Engineer: The target is bacterial UDP-glucose 4-epimerase: MSAFSGKTLMITGGTGSFGNTVLKHFLMTDIGEIRIFSRDEKKQDDMRHEIQAKYPEYASKVQFYIGDVRNI

The starting nanobody, numbered sequentially along its chain, is: QVQLVESGGGLVQAGGSLRLSCAASGRTSDVLVMGWFRQAQGKEREFVATISLIDGRTYYTNSVKGRFTISRDDATNTVYLQMNSLKPEDTAIYYCAASRVYLTDYELGPPFFEYWGQGTQVTVSS

This is the structural model for those sequences.
């Protein structure tokens, strides 16, 4: 049984180096959803395309949000 | 960057109480979880307690449940650890930590905490 099934991971400032490292740690697990919060739309778009190209079978569980999670 | 400043450590007799404080400053709007870890001499740093800044959920290591309480003052960006019924085994350096990562219903270990305070010594004498 996987430890992350059905769980949601949230990362703020998630388009930076630390956020990418954390994303890649969980991406290929059974995690249910990964939510990336940041204000950098260009970096979000770059990340989305990289994930779709390199990890297409996991891409659907990654969602990108503009802004601060505490203000949404 | 987020800076964490700890206070409240010291020497206390077994059965006594201490309250640790951790004031956060800087880019605190990105912080999702704050908490306390401790390291006894010769041992690995271990989880003590965390609080989610999204939903207020708290988590405690088993050995402190019922004795320690983590709380937050939103107005001051300060997190507290109230430590009651202290035991010699609680002797350690206590570190405040903060994370930009939150995982529902799962306690994250030290590698996921990007920001750390300098540590404050807690010594419990018998």

Analyst: Every structure and binding outcome here is a prediction, with no experimental measurement behind it.

Engineer: What does S29R/Y102F/L103F/P111K do to the nanobody?

Analyst: Predicted affinity decreases sharply, so the starting design remains the baseline. In CDR1, R29 adds a salt bridge to target D68. In CDR3, F102 keeps the tyrosine's contacts with target M10, F103 extends its reach to target T8 and I31, and K111 only grazes the surface. These apparent gains don't explain the loss.

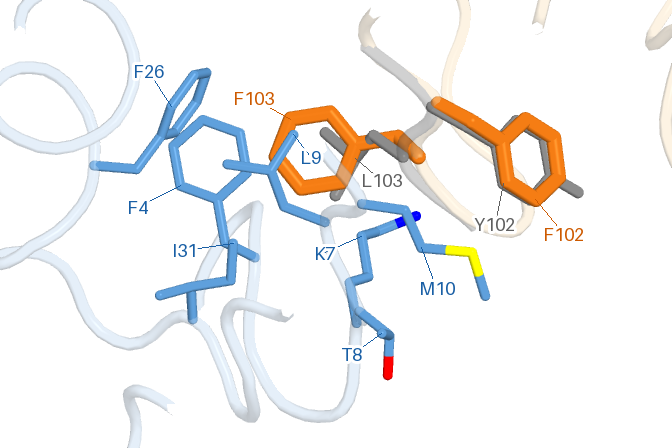
L103F and Y102F are shown with target F4, L9, M10, F26 and I31, with old side chains gray, new ones orange and target residues blue. Throughout, dashed lines are the polar contacts of just the one model drawn; the text follows the consensus of the predictions, so the two can differ.

Engineer: How about D30A/Y102R/T104S/Y106S?

Analyst: There is a large decrease in predicted affinity. Binder A30 and R102 keep their backbone hydrogen bonds but stop packing against target T12 and M10, respectively. Binder S106 trades the tyrosine's packing on target F4 and K7 for a hydrogen bond to K7, and binder L103 leaves target F26. Reduced nonpolar contact is a plausible cause.

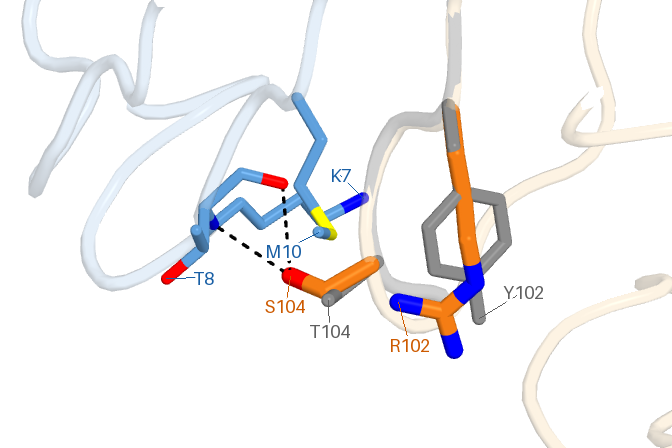
Y102R and T104S are shown beside target K7, T8 and M10.

Engineer: What happens with S29G/L32F/R100L?

Analyst: Predicted affinity decreases. The larger F32 in CDR1 reaches target I11, F37 and V69 as well as M10 and T12. However, binder L100 keeps only the backbone pairing with target T12, losing arginine's other hydrogen bonds to T12 and G13. Binder G29 bonds to target V69 instead of R70, and binder V101 loses target F18. The added packing apparently doesn't compensate.

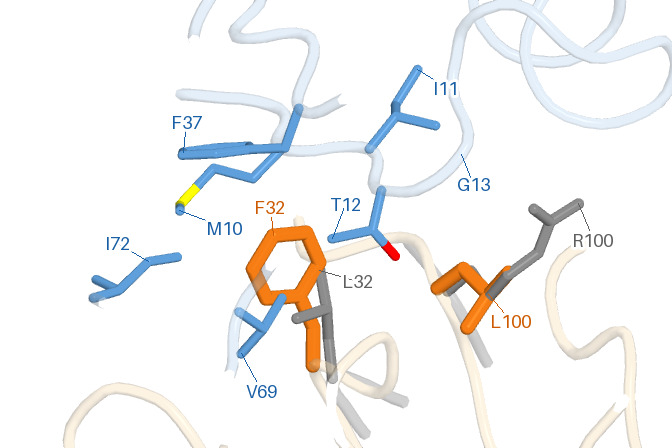
L32F and R100L appear with target M10, I11, T12, G13, F37 and V69.

Engineer: And L53W/R100N/E114G?

Analyst: Predicted affinity is essentially unchanged, and the baseline stays. W53 in CDR2 rests against target R70. Glycine at binder 114 removes a contact with target F18, while binder N100 picks up packing on F18 and T12 and still hydrogen-bonds to T12. Gains and losses may cancel, and arginine looks dispensable at 100.

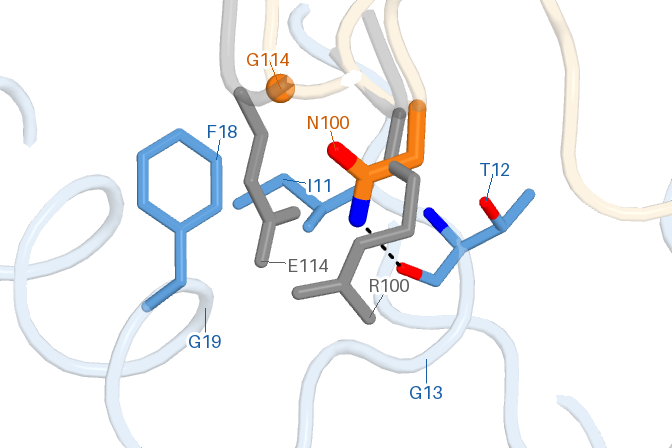
R100N and E114G are drawn near target T12, G13 and F18.

Engineer: How does D30L/R100T/T104S fare?

Analyst: Predicted affinity increases, making this mutant the baseline. Binder L30 retains aspartate's contacts with target T12, while binder T100 keeps the backbone pairing and now packs there too. Uncharged side chains may cost less to bury around that threonine, though no mutation is isolated. Binder S104 preserves the hydrogen bonds to target T8. The gain comes despite some lost packing on target K7, T8 and F18.

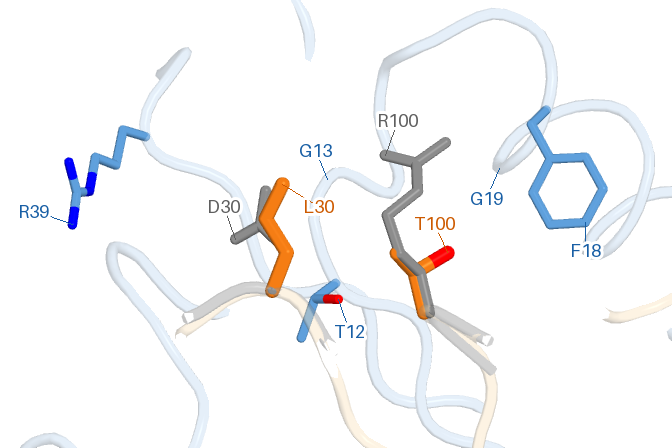
R100T and D30L are shown with target T12, G13, F18 and R39.

Engineer: From that baseline, what does L32E/I54Q/Y102R give?

Analyst: A steep decrease in predicted affinity, with no reliable placement of the nanobody. In the baseline, binder L32 lies against target M10, T12 and V69, binder I54 against V69, and binder Y102 against M10. Charged or polar replacements probably suit this largely nonpolar patch poorly, but their contacts can't be read.

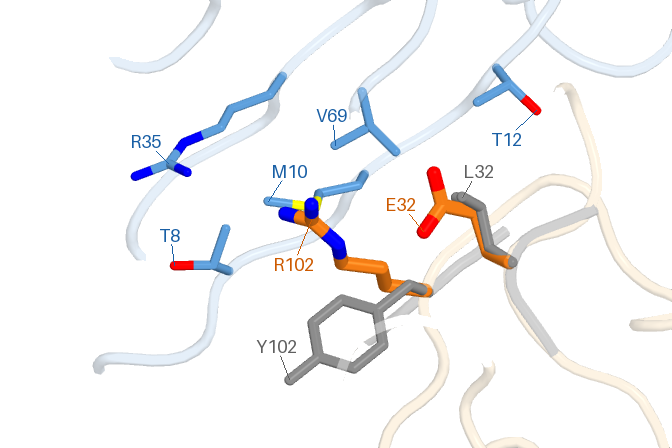
Y102R and L32E are laid onto the baseline's pose near target T8, M10, T12 and V69.

Engineer: What about S29G/L30I/S104A/D105N?

Analyst: This mutant decreases predicted affinity. Binder I30 no longer packs against target T12. Binder A104 loses the hydrogen bonds to target T8 and makes a backbone bond to target K7, which binder N105 now only brushes. Alanine has no hydroxyl, which may loosen the pairing of CDR3 with the target strand.

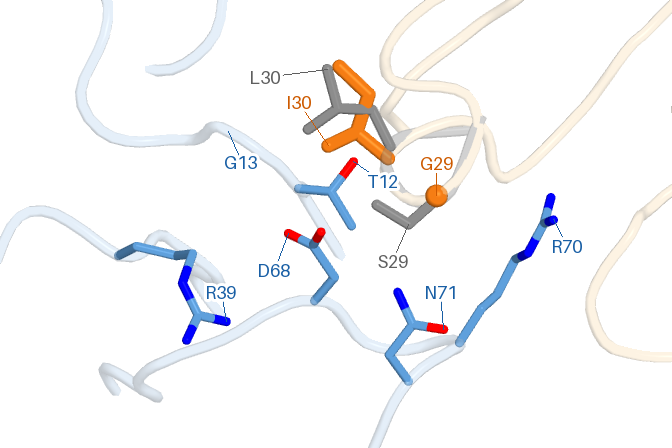
L30I and S29G appear beside target T12, R39, D68 and R70.

Engineer: And T100V/V101I/Y102R/L103I, all in CDR3?

Analyst: Predicted affinity decreases here too. Binder V100 and I101 gain contact with target F18, and binder I103 keeps leucine's partners. Binder R102 holds the backbone pairing with target M10 but loses the packing. Methionine sits well against aromatic rings, so removing the tyrosine is a reasonable suspect.

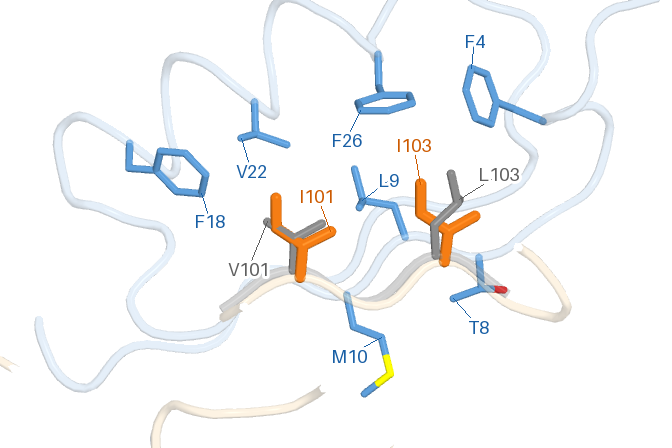
L103I and V101I are drawn among target F4, L9, F18, V22 and F26.

Engineer: Where does L53E/I54R/T100I land?

Analyst: Well below the baseline, with a large decrease in predicted affinity. In CDR2, E53 makes no lasting contact, like the leucine before it, and position 54 shifts from target V69 to M10. Binder I100 gains target F18 and stays paired with target T12, but loses threonine's additional bond there. That loss or the new charge beside M10 could contribute.

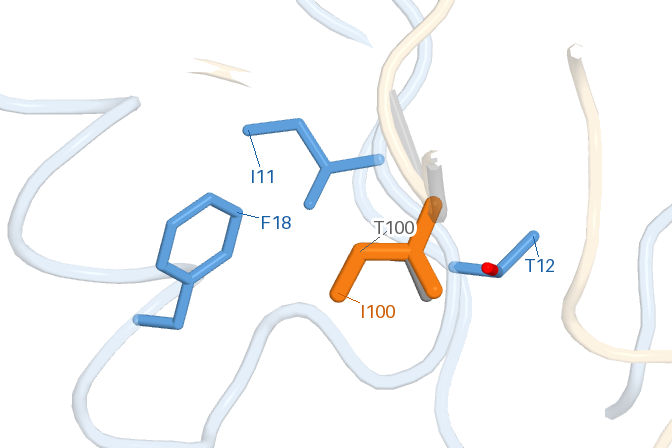
T100I is shown with target I11, T12 and F18.

Engineer: What is the effect of L30S/S104T/L108P?

Analyst: Predicted affinity decreases greatly. The small binder S30 gives up packing on target T12, and binder T104 bonds to target K7 instead of T8. Threonine paired with T8 in the starting design, so it can fit there. Binder position 108 has no stable target contact before or after, but proline might reshape CDR3.

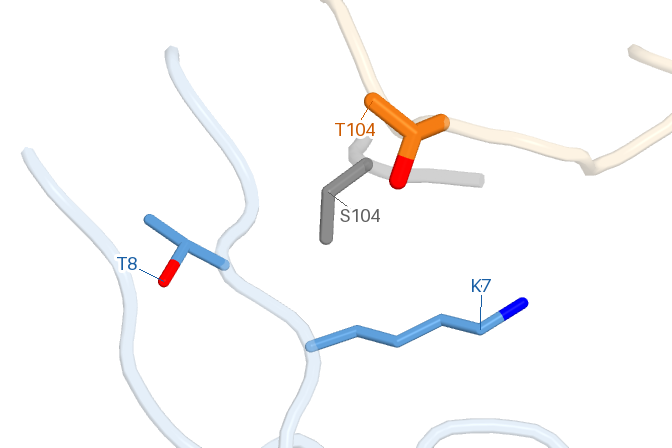
S104T appears next to target K7 and T8.

Engineer: How does R27E/L32T/L103A compare?

Analyst: Predicted affinity decreases heavily, and the modelled complex is too uncertain to interpret. The mutant removes the positive charge of binder R27 near target R39, which should be helpful. But it also shortens binder L32, which covered target M10, T12 and V69, and binder L103, which nestled among target F4, K7, L9 and F26. Losing that hydrophobic bulk probably outweighs any charge relief.

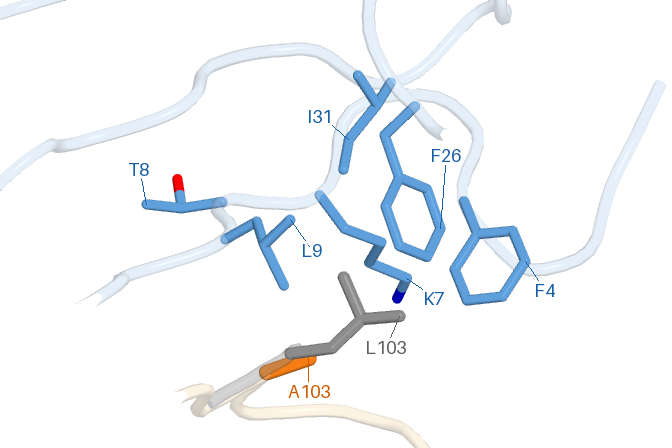
L103A is drawn with target F4, K7, L9 and F26.

Engineer: What comes of D105G/Y106M/P111Q/E114L?

Analyst: An increase in predicted affinity, and these mutations join the baseline. Binder M106 packs against target F4 and K7, where tyrosine reached only F4. Binder L114 meets target F18 as glutamate did, but offers the ring a nonpolar partner. Either could help. Binder Q111 remains peripheral, and the design tolerates losing the bond from binder 105 to target K7, along with the contacts of binder L103 with K7 and binder I54 with target V69.

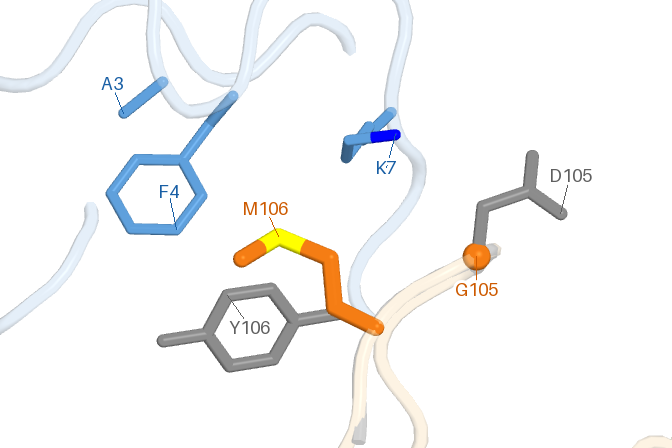
Y106M and D105G are shown beside target A3, F4 and K7.

Engineer: On this baseline, what about L30R/T100K/Y102M/F112T?

Analyst: Predicted affinity decreases sharply. Binder F112 lay against V22 and F26 on a target helix, and threonine reaches neither. Binder L103 also loses F26, and binder M102 stops packing on target M10. Binder R30 keeps its contacts with target T12, while binder K100 moves its packing from T12 to target F18. The missing aromatic rings are likely contributors, and the added charges may be too.

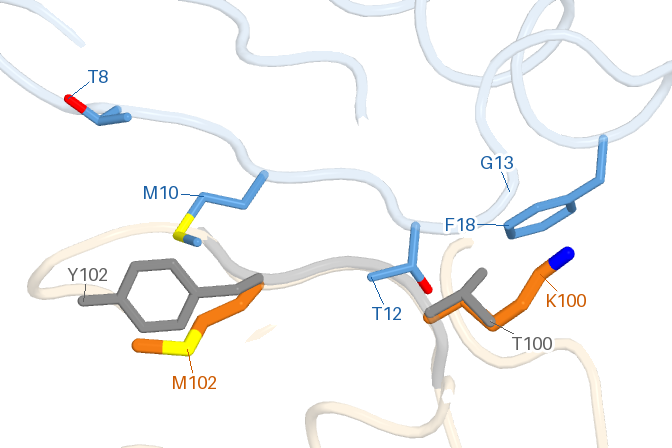
T100K and Y102M appear with target M10, T12, G13 and F18.

Engineer: And S29D/Y102R/L103Y/L114F?

Analyst: The decrease in predicted affinity is large, and no trustworthy binding arrangement emerges. Binder S29 was hydrogen-bonded to target D68, which could repel an aspartate. Binder 102 loses the ring that covered target M10, and tyrosine at binder 103 may crowd target F4, L9 and F26. These are inferences from the baseline, and whether binder F114 still meets target F18 is unknown.

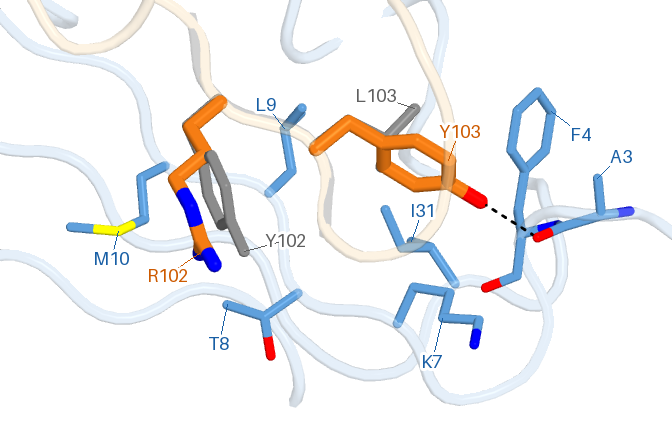
L103Y and Y102R are drawn near target F4, K7, L9 and M10.

Engineer: What does L32I/L53I/V101T/Y102M do?

Analyst: It decreases predicted affinity by a wide margin. The isoleucines keep the leucines' contacts, but binder T101 leaves target F18 and V22 for L9. Threonine is about valine's size, so its hydroxyl may be the mismatch with that hydrophobic helix face. Binder M102 again fails to pack on target M10, and binder L103 loses target F26.

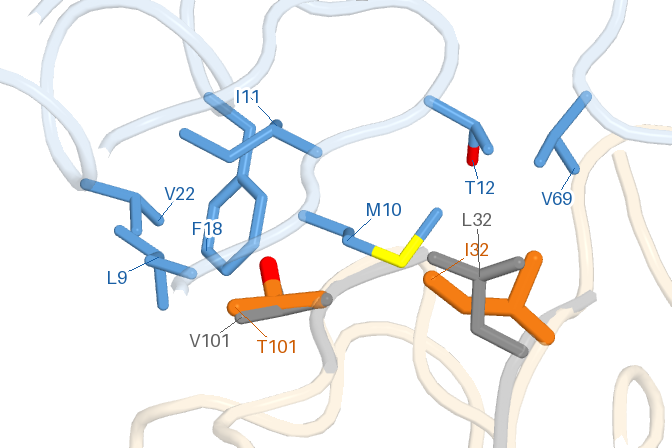
V101T and L32I are shown among target L9, M10, T12, F18 and V22.

Engineer: How about V101S/L103I/S104Q?

Analyst: Predicted affinity decreases steeply. Binder S101 only skims the target where valine packed against F18 and V22. Binder I103 loses target F4 while gaining K7, and binder Q104 gives up the hydrogen bonds and packing at target T8. CDR3 seems to loosen from helix and strand together.

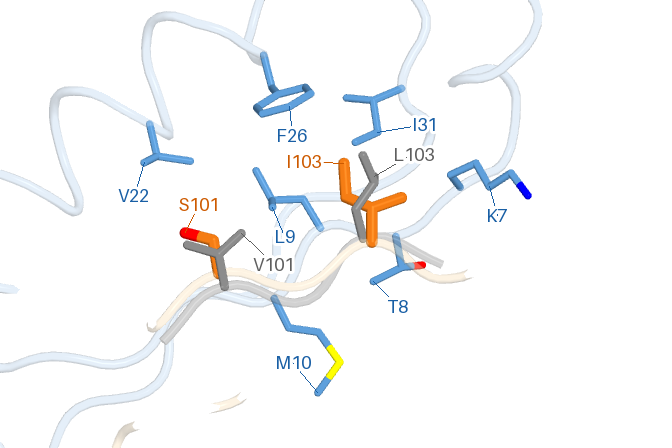
L103I and V101S appear beside target K7, L9, V22 and F26.

Engineer: What happens with R27H/L30I/L103V/F112I?

Analyst: A large decrease in predicted affinity follows. Binder H27 removes the like-charge pairing with target R39, and binder I30 keeps the contacts with target T12. But the shorter binder V103 touches target K7 in place of F4, and binder I112 loses target V22 and F26. Being hydrophobic appears insufficient here, since reach and shape probably matter too.

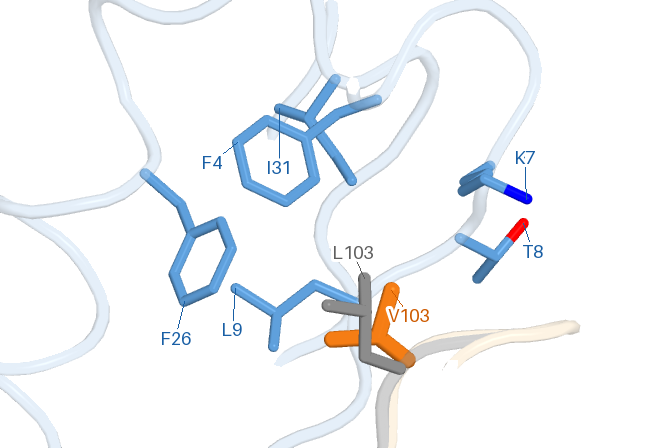
L103V is shown with target F4, K7, L9 and F26.

Engineer: How does S29Y/V31L/T100P/S104K fare?

Analyst: Predicted affinity decreases. Binder Y29 replaces a hydrogen bond to target D68 with packing, and binder L31 gains a backbone bond to target R70. Binder P100 stays paired with target T12 and gains target F18, but loses the additional bond to T12. Binder K104 loses its hold on target T8. The lost hydrogen bonds may outweigh the new contacts.

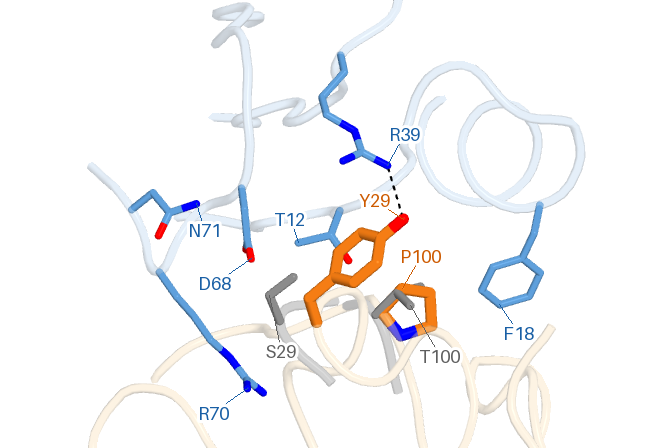
T100P and S29Y are drawn with target T12, F18, D68 and R70.

Engineer: And R27Y/L30I/Y102A/L114V?

Analyst: Predicted affinity decreases greatly. Binder Y27 exchanges an unfavorable charge near target R39 for a hydrogen bond to target D68, and binder V114 still meets target F18. Binder I30 and A102 keep their backbone bonds but lose packing on target T12 and M10, respectively. This again suggests that backbone bonding needs side-chain support.

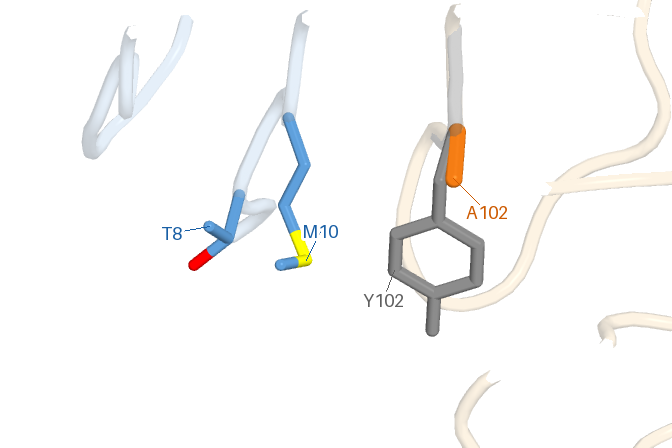
Y102A appears beside target T8 and M10.

Engineer: Which design is best overall?

Analyst: The one combining D30L/R100T/T104S with D105G/Y106M/P111Q/E114L. Its predicted affinity is far above that of the start, and its interface is modelled with confidence. Its sequence is: QVQLVESGGGLVQAGGSLRLSCAASGRTSLVLVMGWFRQAQGKEREFVATISLIDGRTYYTNSVKGRFTISRDDATNTVYLQMNSLKPEDTAIYYCAASTVYLSGMELGPQFFLYWGQGTQVTVSS

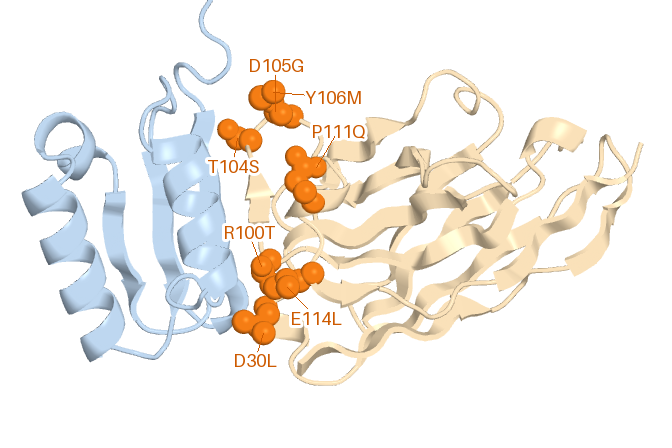
The whole final complex shows the target in pale blue and the binder in pale orange, with side chains that differ from the start as orange spheres.

Engineer: So what does this target want from a binder?

Analyst: The predictions favor a CDR3 whose backbone at 100, 102 and 104 pairs with T12, M10 and T8 of the target strand, surrounded by close-fitting nonpolar side chains. Because the mutations came in groups, each position's preference is an inference.

Along that strand, the favored binder has a compact, uncharged threonine at 100, tyrosine at 102 over target M10, and a small hydroxyl-bearing residue at 104. Between them, binder V101 meets target F18 and V22, and binder L103 fits among target F4, L9 and F26. Binder F112 and L114 cover the helix, and binder M106 covers target F4 and K7. In CDR1, leucines at 30 and 32 pack around target T12 and M10, while binder S29 hydrogen-bonds to target D68.

The predictions argue against polar residues at binder 32 or 101, removing the rings at 102 or 112, reshaping L103, and putting alanine or a long side chain at 104. No mutant that makes those changes is rescued by an extra polar contact or a relieved charge at the edge of the interface.